The target is an anti-sigma factor antagonist from a Spirochaetota bacterium.

Target sequence: MKITRKSIDGLVIIKVEGSLVTEHIKQFEKEIYTALEKKNNIIIDFSELSFICSAGLSLLIASHKKAEPKKLKIVITGCSEDIIKLFKLTELDQHLQIKNTIEEARLYISSQ

Starting nanobody, numbered sequentially along the chain: EVQLQASGGGLVQAGGSLRLSCAASGSTPSFVLMAWYRQSPGKERELVAKSLYDLTYYADSVKGRFTISNDAAKNTVDLQMNSLKPEDTAVYYCNARLFFFGRGGVSLIDVWGQGTQVTVSS

Co-folded model of the target and the binder:
């Protein structure tokens, strides 16, 4: 599992590669929460994500709820068909902002 | 194998309160989506409340009166029912949708508890 970060003009792109399992959750949480504390909108790039555990789903929910009162946006991009199916089965697609590409995520963030 | 057991039903006067509890037994995996349903005689089973981690959903007929909550220490999902009305009379069922993560994907098991009768008299 590999997590990389890029910061661009009030926006942070967090890319997650491989399998996001329980032992990686603290690292992922730190990247998200640090960006929110610095008042950055976040794009989470899952284009090379192969797996996400239940604790990872819980963190996405918690991060969404943490961003709302700060009026910050978290957008998830690049999800595989399997990850999209997982979001639909768990009904997370009704709560999380999911876009196909980073460009669509940028447009969504800028339109608000 | 996970089994659900619902409890806390009974007879109560209109305006009263009941607390239903749904306990998991067996190997207790993390529950991802928990729900309460109810079924009145002659009607289809209807969703009452859902809990997805700390996100909640309520049917319009129970909003403001019912509260779903999780107790991770007891591994239970409770439904607090206040200001009960005769139309809340039904058999109440708890449901857990369990997600198992493995190589190549995720599998889903849908588990139902036995019903518990709630009767609200005038």
């Amino acid at each position: 599992m590999k997590i990389t970060r890029k910061s661009i003009d009030g926006l942070v792109i967090i890319k997650v590669e491989g399998s996001l399992v329980t032992e990686h959750i603290k690292q992922f949480e730190k990247e998200i929460y640090t960006a929110l504390e610095k008042k950055n909108n976040i794009i989470i790039d899952f284009s090379e994500l192969s797996f996400i555990c239940s604790a990872g789903l819980s963190l996405l929910i918690a991060s969404h709820k943490k961003a709302e009162p700060k009026k910050l946006k978290i957008v998830i991009t690049g999800c595989s068909e399997d990850i999209i199916k997982l979001f639909k089965l768990t009904e997370l697609d009704q709560h999380l902002q999911i876009k196909n590409t980073i460009e669509e995520a940028r447009l969504y963030i800028s339109s608000q | 194998e996970v089994q659900l057991q619902a409890s806390g039903g009974g007879l109560v006067q209109a305006g009263g309160s009941l607390r239903l509890s749904c306990a998991a037994s067996g190997s207790t995996p993390s529950f991802v989506l928990m729900a309460w349903y109810r079924q009145s005689p002659g009607k289809e089973r209807e969703l009452v409340a859902k809990s997805l981690y700390d996100l909640t959903y309520y049917a319009d007929s129970v909003k403001g009166r019912f509260t779903i909550s999780n107790d991770a220490a007891k591994n239970t999902v409770d439904l607090q029912m206040n200001s009960l009305k005769p139309e809340d009379t039904a058999v109440y069922y708890c449901n857990a949708r369990l997600f198992f993560f493995g190589r190549g994907g995720v599998s889903l098991i849908d588990v139902w508890g036995q019903g518990t009768q709630v009767t609200v008299s005038s």

All structures and binding outcomes here are computed predictions, and none has been measured.

Q: The starting binder, our first working design, has no reliable pose to read contacts from. Could F to N at position 101 and V to R at 106, both in CDR3, tighten its hold?

A: No, the predicted hold is looser. The pose stays uncertain, leaving the decline unexplained.

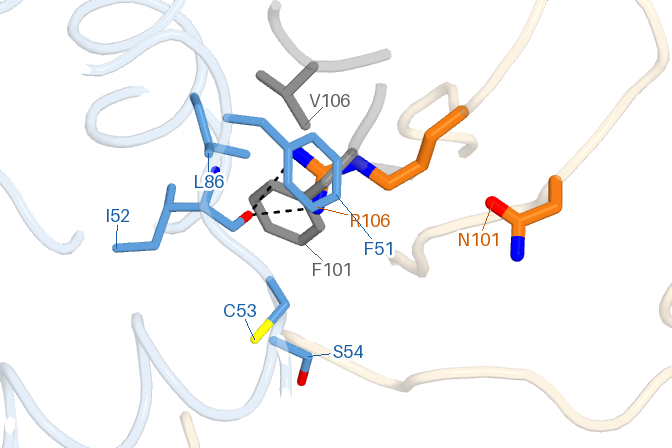
Mutations at 101 and 106 overlaid near target F51 and L86, with old side chains gray, new ones orange and target residues blue. Each close-up shows one of several predicted models, with close polar atoms joined by dashes; a bond that most other predictions lack is treated as absent in the text.

Q: Are L to Y at position 52 and L to Q at 55 (CDR2), plus G to L at 102 (CDR3), beneficial, detrimental or neutral?

A: Detrimental, by prediction. Again, no dependable pose emerges.

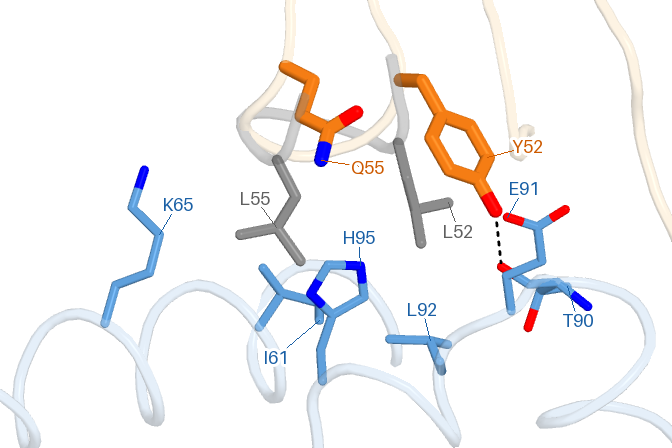
Mutations at 52 and 55 near target I61 and L92.

Q: How do L to T at position 55 and F to R at 99 (CDR3) affect binding?

A: Negatively, as modelled. Both remove hydrophobic groups, but the placement is too doubtful to show why.

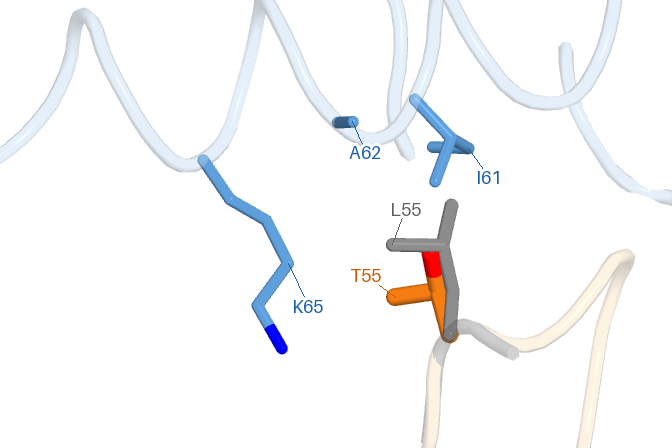
L to T at 55 overlaid near target I61 and K65.

Q: Could F to Y at position 99, G to H at 104 and L to G at 108, all in CDR3, strengthen the hold?

A: No, the predicted hold stays similar. The pose is unresolved and the candidate is set aside.

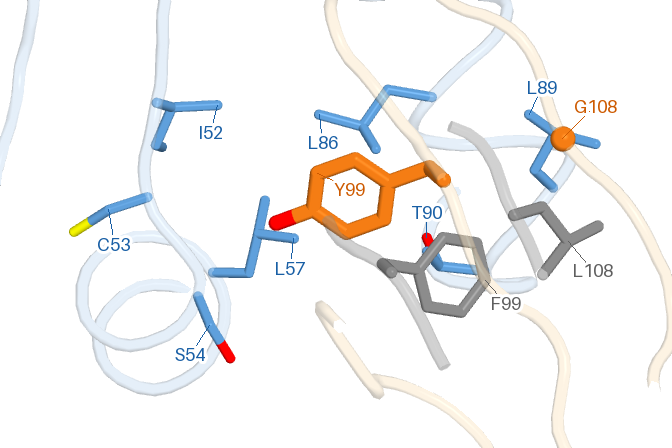
Mutations at 99 and 108 near target L86 and L89.

Q: Which label fits L to Q at position 52 with Y to T at 53, in CDR2?

A: Detrimental to computed binding, with no trustworthy contacts to explain it.

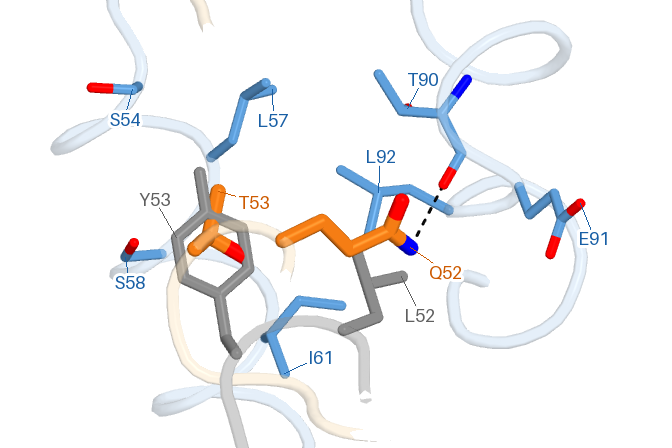
Mutations at 52 and 53 near target L57 and L92.

Q: What's the effect of L to H at position 55, F to Y at 99 and G to W at 105?

A: Negative, in the prediction. The pose remains unsettled, and the starting binder stays.

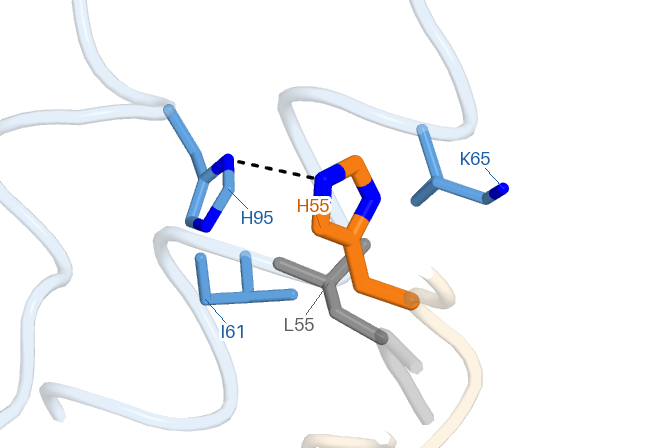
L to H at 55 near target I61 and H95.

Q: Could P to D at position 29 (CDR1) and F to V at 99 give a tighter hold?

A: Yes, a far tighter predicted hold, making this the working design. A credible pose appears, with V99 against target L89 and T90 and D29 making no consistent contact. Removing proline may free CDR1, or valine may fit this pose better; the two cannot be separated.

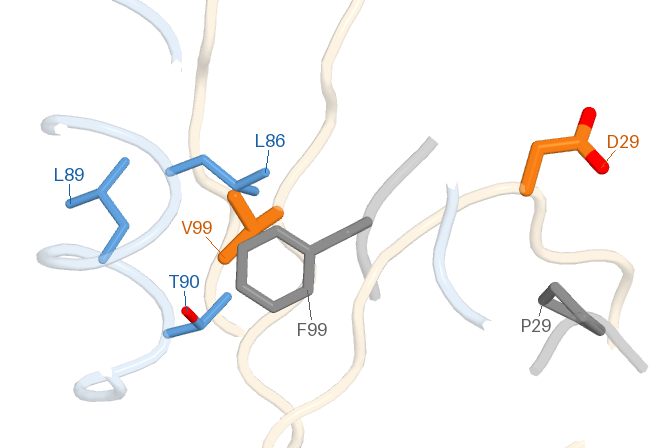
Mutations at 29 and 99, with target L86, L89 and T90.

Q: Binder R103, in CDR3, has no lasting target contact. Is R to P at position 103 beneficial, detrimental or neutral?

A: Detrimental, by prediction, so it is dropped. P103 makes no steady contact either, but binder V32 gains target T90 while binder F31 loses C53, S54 and L57. Proline may reshape CDR3 and disturb the neighboring loop.

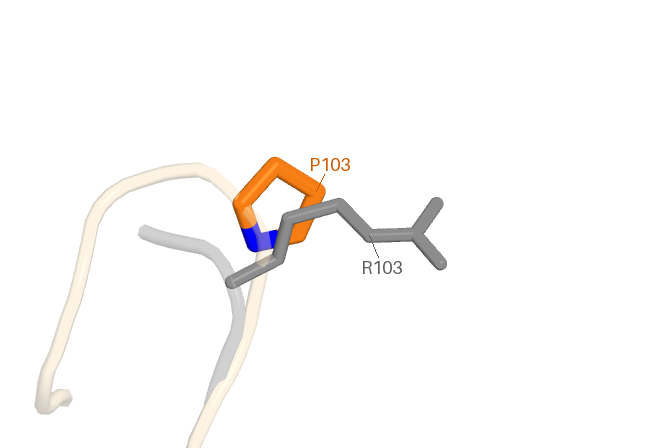
R to P at 103, with no target residue close enough to draw.

Q: Binder Y53 hydrogen-bonds to target S54 and lies against L57, S58 and I61. Binder D54's backbone bonds to target K65, and V99 touches L89 and T90. What's the effect of Y to L at position 53, D to I at 54 and V to Y at 99?

A: Positive, as modelled, and all are kept. The pose shifts: L53 contacts target S54, L57, S58, I61 and L92, while I54 covers I61 and A62. Y99 nestles among target F51, C53, S54, L57 and L86, hydrogen-bonding to the backbone of I52 and S54. Binder D29 gains bonds to target T22 and S54, though F31 loses its packing.

Aliphatic side chains plausibly suit this hydrophobic helix face. Y99 did not help the starting binder in earlier combinations, so its value may depend on its surroundings.

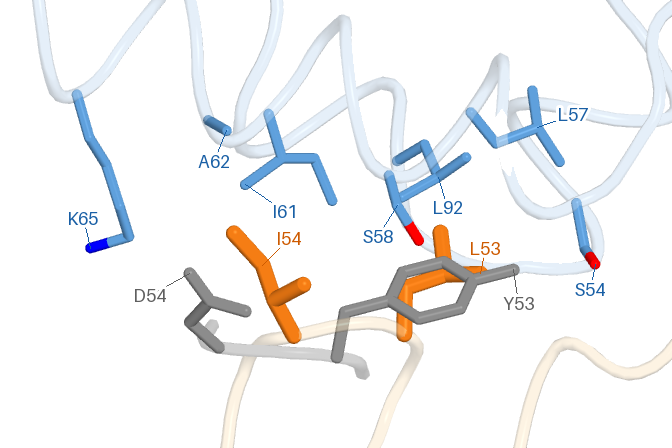
Mutations at 53 and 54 beside target L57, I61 and A62.

Q: Binder D29 bonds to target T22 and S54, L53 lies along the S54–I61 helix and L92, and L108 touches L89. Could D to E at position 29, L to Q at 53 and L to W at 108 tighten the hold?

A: No, the predicted hold is far looser, and the candidate is discarded. E29 still bonds to T22 and S54, and W108 still meets L89, but Q53 contacts only S58. Binder V106 also loses target L86. Lost hydrophobic packing probably outweighs a new salt bridge from binder K50 to target E91.

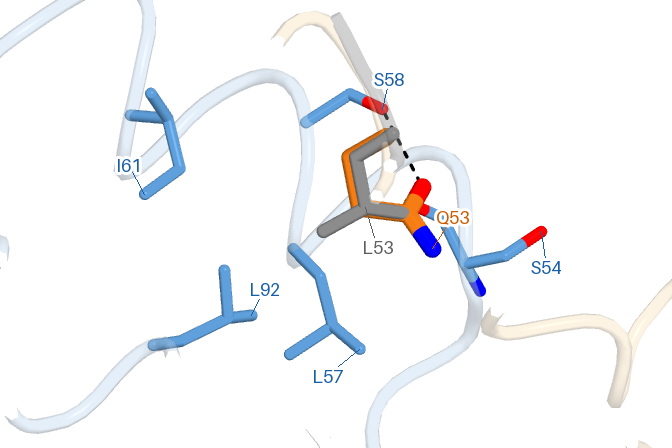
L to Q at 53 near target L57, S58 and I61.

Q: Binder F31, in CDR1, now holds target S54 only through its backbone. Which label fits F to I at position 31?

A: Beneficial to predicted binding, and it is carried forward. I31 keeps that bond. Binder L52 gains target L92, while L53 loses I61 and V106 loses a backbone bond to K85. The smaller side chain may let the loops settle, though these contacts don't clearly explain the gain.

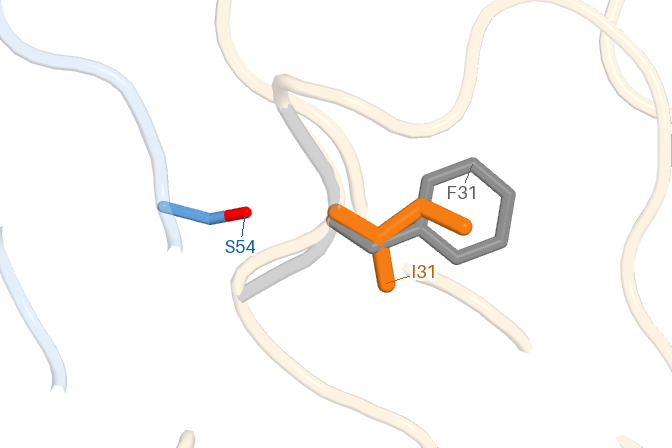
F to I at 31 beside target S54.

Q: Binder D29 bonds to target T22 and, through its backbone, to S54. What's the effect of D to S at position 29?

A: Neutral, by prediction, so D29 stays. S29 keeps the backbone bonds but loses T22, suggesting that this contact adds little.

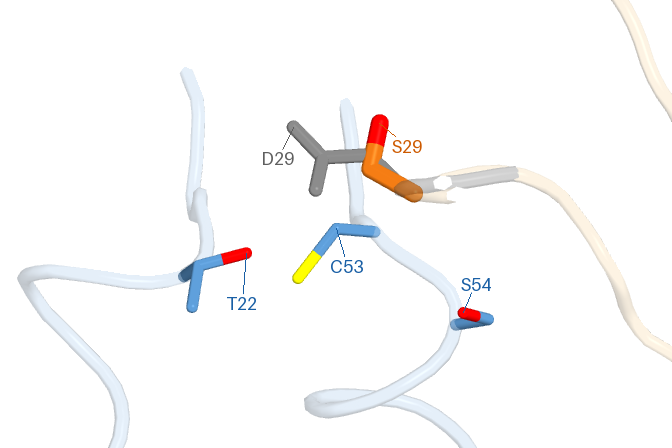
D to S at 29 near target T22 and S54.

Q: Binder S30 grazes target F51 and S54, while L33 and S107 make no regular contact. Could S to N at position 30, L to V at 33 and S to Y at 107 tighten the hold?

A: Yes, the modelled hold is tighter, and this becomes the working design. N30 only brushes S54 and the others make no steady contact, so the interface offers no explanation.

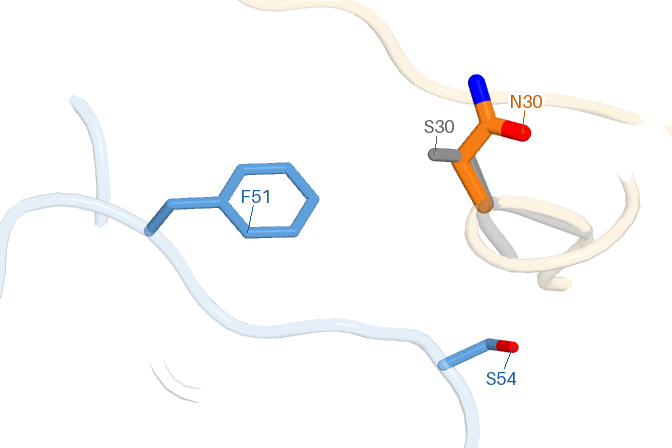
S to N at 30 near target F51 and S54.

Q: Binder D29 still bonds to target T22 and S54, and G104 skims K85. Are D to Y at position 29 and G to R at 104 beneficial, detrimental or neutral?

A: Beneficial, as computed, and both are kept. Y29 retains the backbone bonds to S54 and trades T22 for packing on target F51, while R104 scarcely meets K85. Aromatic contact is the likelier cause, although it is not tested alone.

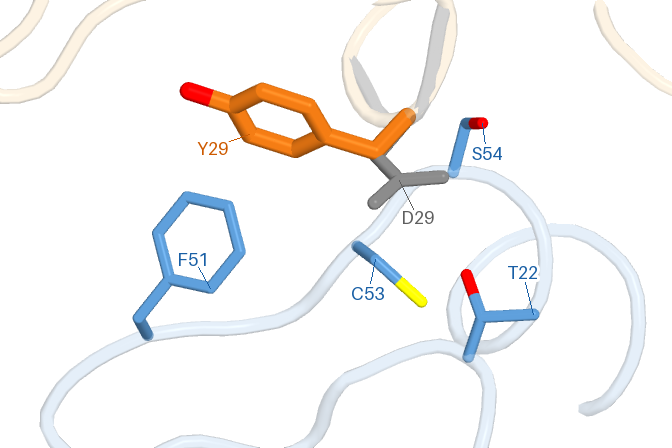
D to Y at 29 near target T22, F51 and S54.

Q: Binder L52 touches target L92, and F101 rests against F51, D82, I83 and L86. What's the effect of L to I at position 52 and F to E at 101?

A: Strongly negative, by prediction, so neither is kept. I52 meets target E91 instead, and E101 retains only F51. Binder Y29 loses F51 and S54, with N30 taking over at S54. A carboxylate probably suits this oily patch poorly, especially beside acidic D82.

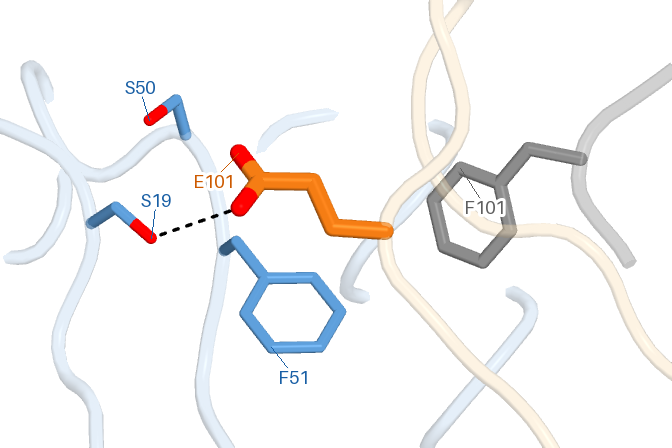
F to E at 101 overlaid near target S50 and F51.

Q: Binder N30 brushes target S54, I31's backbone bonds to it, and V106 lies against K85 and L86. Could N to L at position 30, I to N at 31 and V to E at 106 tighten the hold?

A: No, the predicted hold is far looser, and the working design stands. The pose becomes unreliable. Placing a charge against target L86 may be costly, but any of these mutations could be responsible.

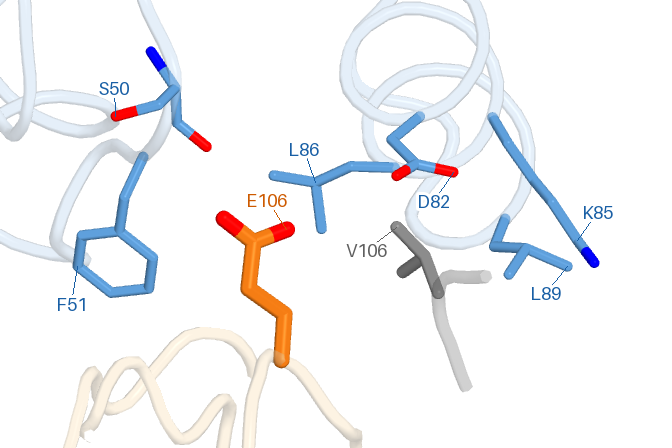
V to E at 106 overlaid near target K85 and L86.

Q: Binder I54 covers target I61 and A62. Y99 packs between the F51–L57 stretch and L86, bonding to the backbone of I52, C53 and S54. Which label fits I to T at position 54 with Y to D at 99?

A: Severely detrimental, as modelled, and it is rejected. No convincing pose survives, perhaps because a short, charged aspartate cannot fill the ring's space.

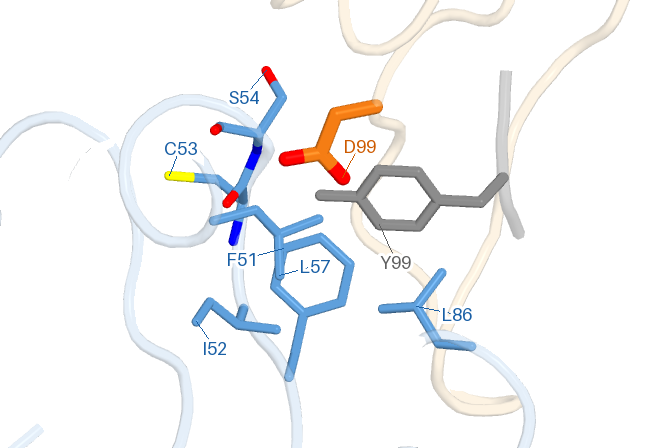
Y to D at 99 overlaid near target F51, L57 and L86.

Q: From those same contacts, what's the effect of I to T at position 54 with Y to Q at 99?

A: Strongly negative, by prediction, and the working design is unchanged. T54 merely grazes target I61 and K65, while Q99 keeps only L86 and the backbone bond to I52. Lost hydrophobic surface is a plausible cause, but T54 appears in both candidates, so position 99 cannot take all the blame.

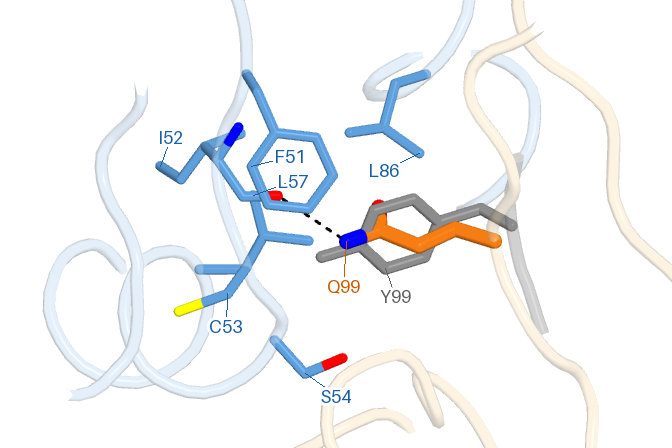
Y to Q at 99 near target I52 and L86.

The best design is the one that gained Y29 and R104, with a confidently modelled interface and far better predicted binding than the start.

Final sequence: EVQLQASGGGLVQAGGSLRLSCAASGSTYNIVVMAWYRQSPGKERELVAKSLLILTYYADSVKGRFTISNDAAKNTVDLQMNSLKPEDTAVYYCNARLYFFGRRGVYLIDVWGQGTQVTVSS

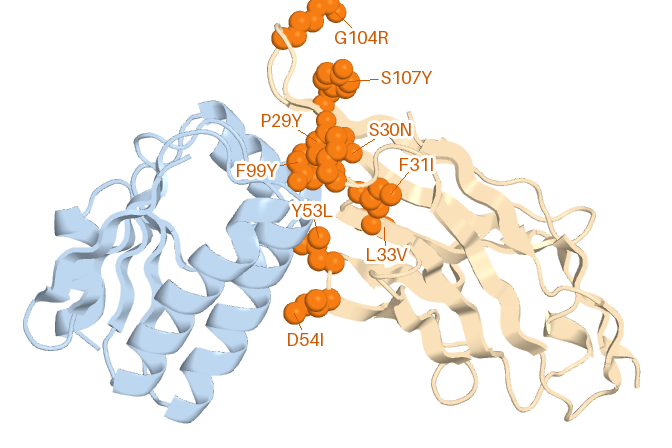
The final complex, with the target pale blue, the binder pale orange and side chains that differ from the start as orange spheres.

The predictions favor hydrophobic coverage of the target's helices, anchored by hydrogen bonds around target I52–S54. In CDR3, they favor tyrosine at 99, whose ring packs while its hydroxyl can reach the target backbone, phenylalanine at 101 against F51, I83 and L86, and aliphatic V106 and L108 against L86 and L89.

In CDR2, the favored design lays aliphatic residues at 52–55 over target L57, I61, A62 and L92, with binder Y57 bonding to H95. In CDR1, the backbones of 29 and 31 hold target S54, with an aromatic favored at 29 beside F51 and isoleucine preferred over phenylalanine at 31.

The predictions argue against proline at 103 and against polar or charged replacements for the packing residues at 53, 54, 99, 101 and 106, though those replacements were only tried in combinations.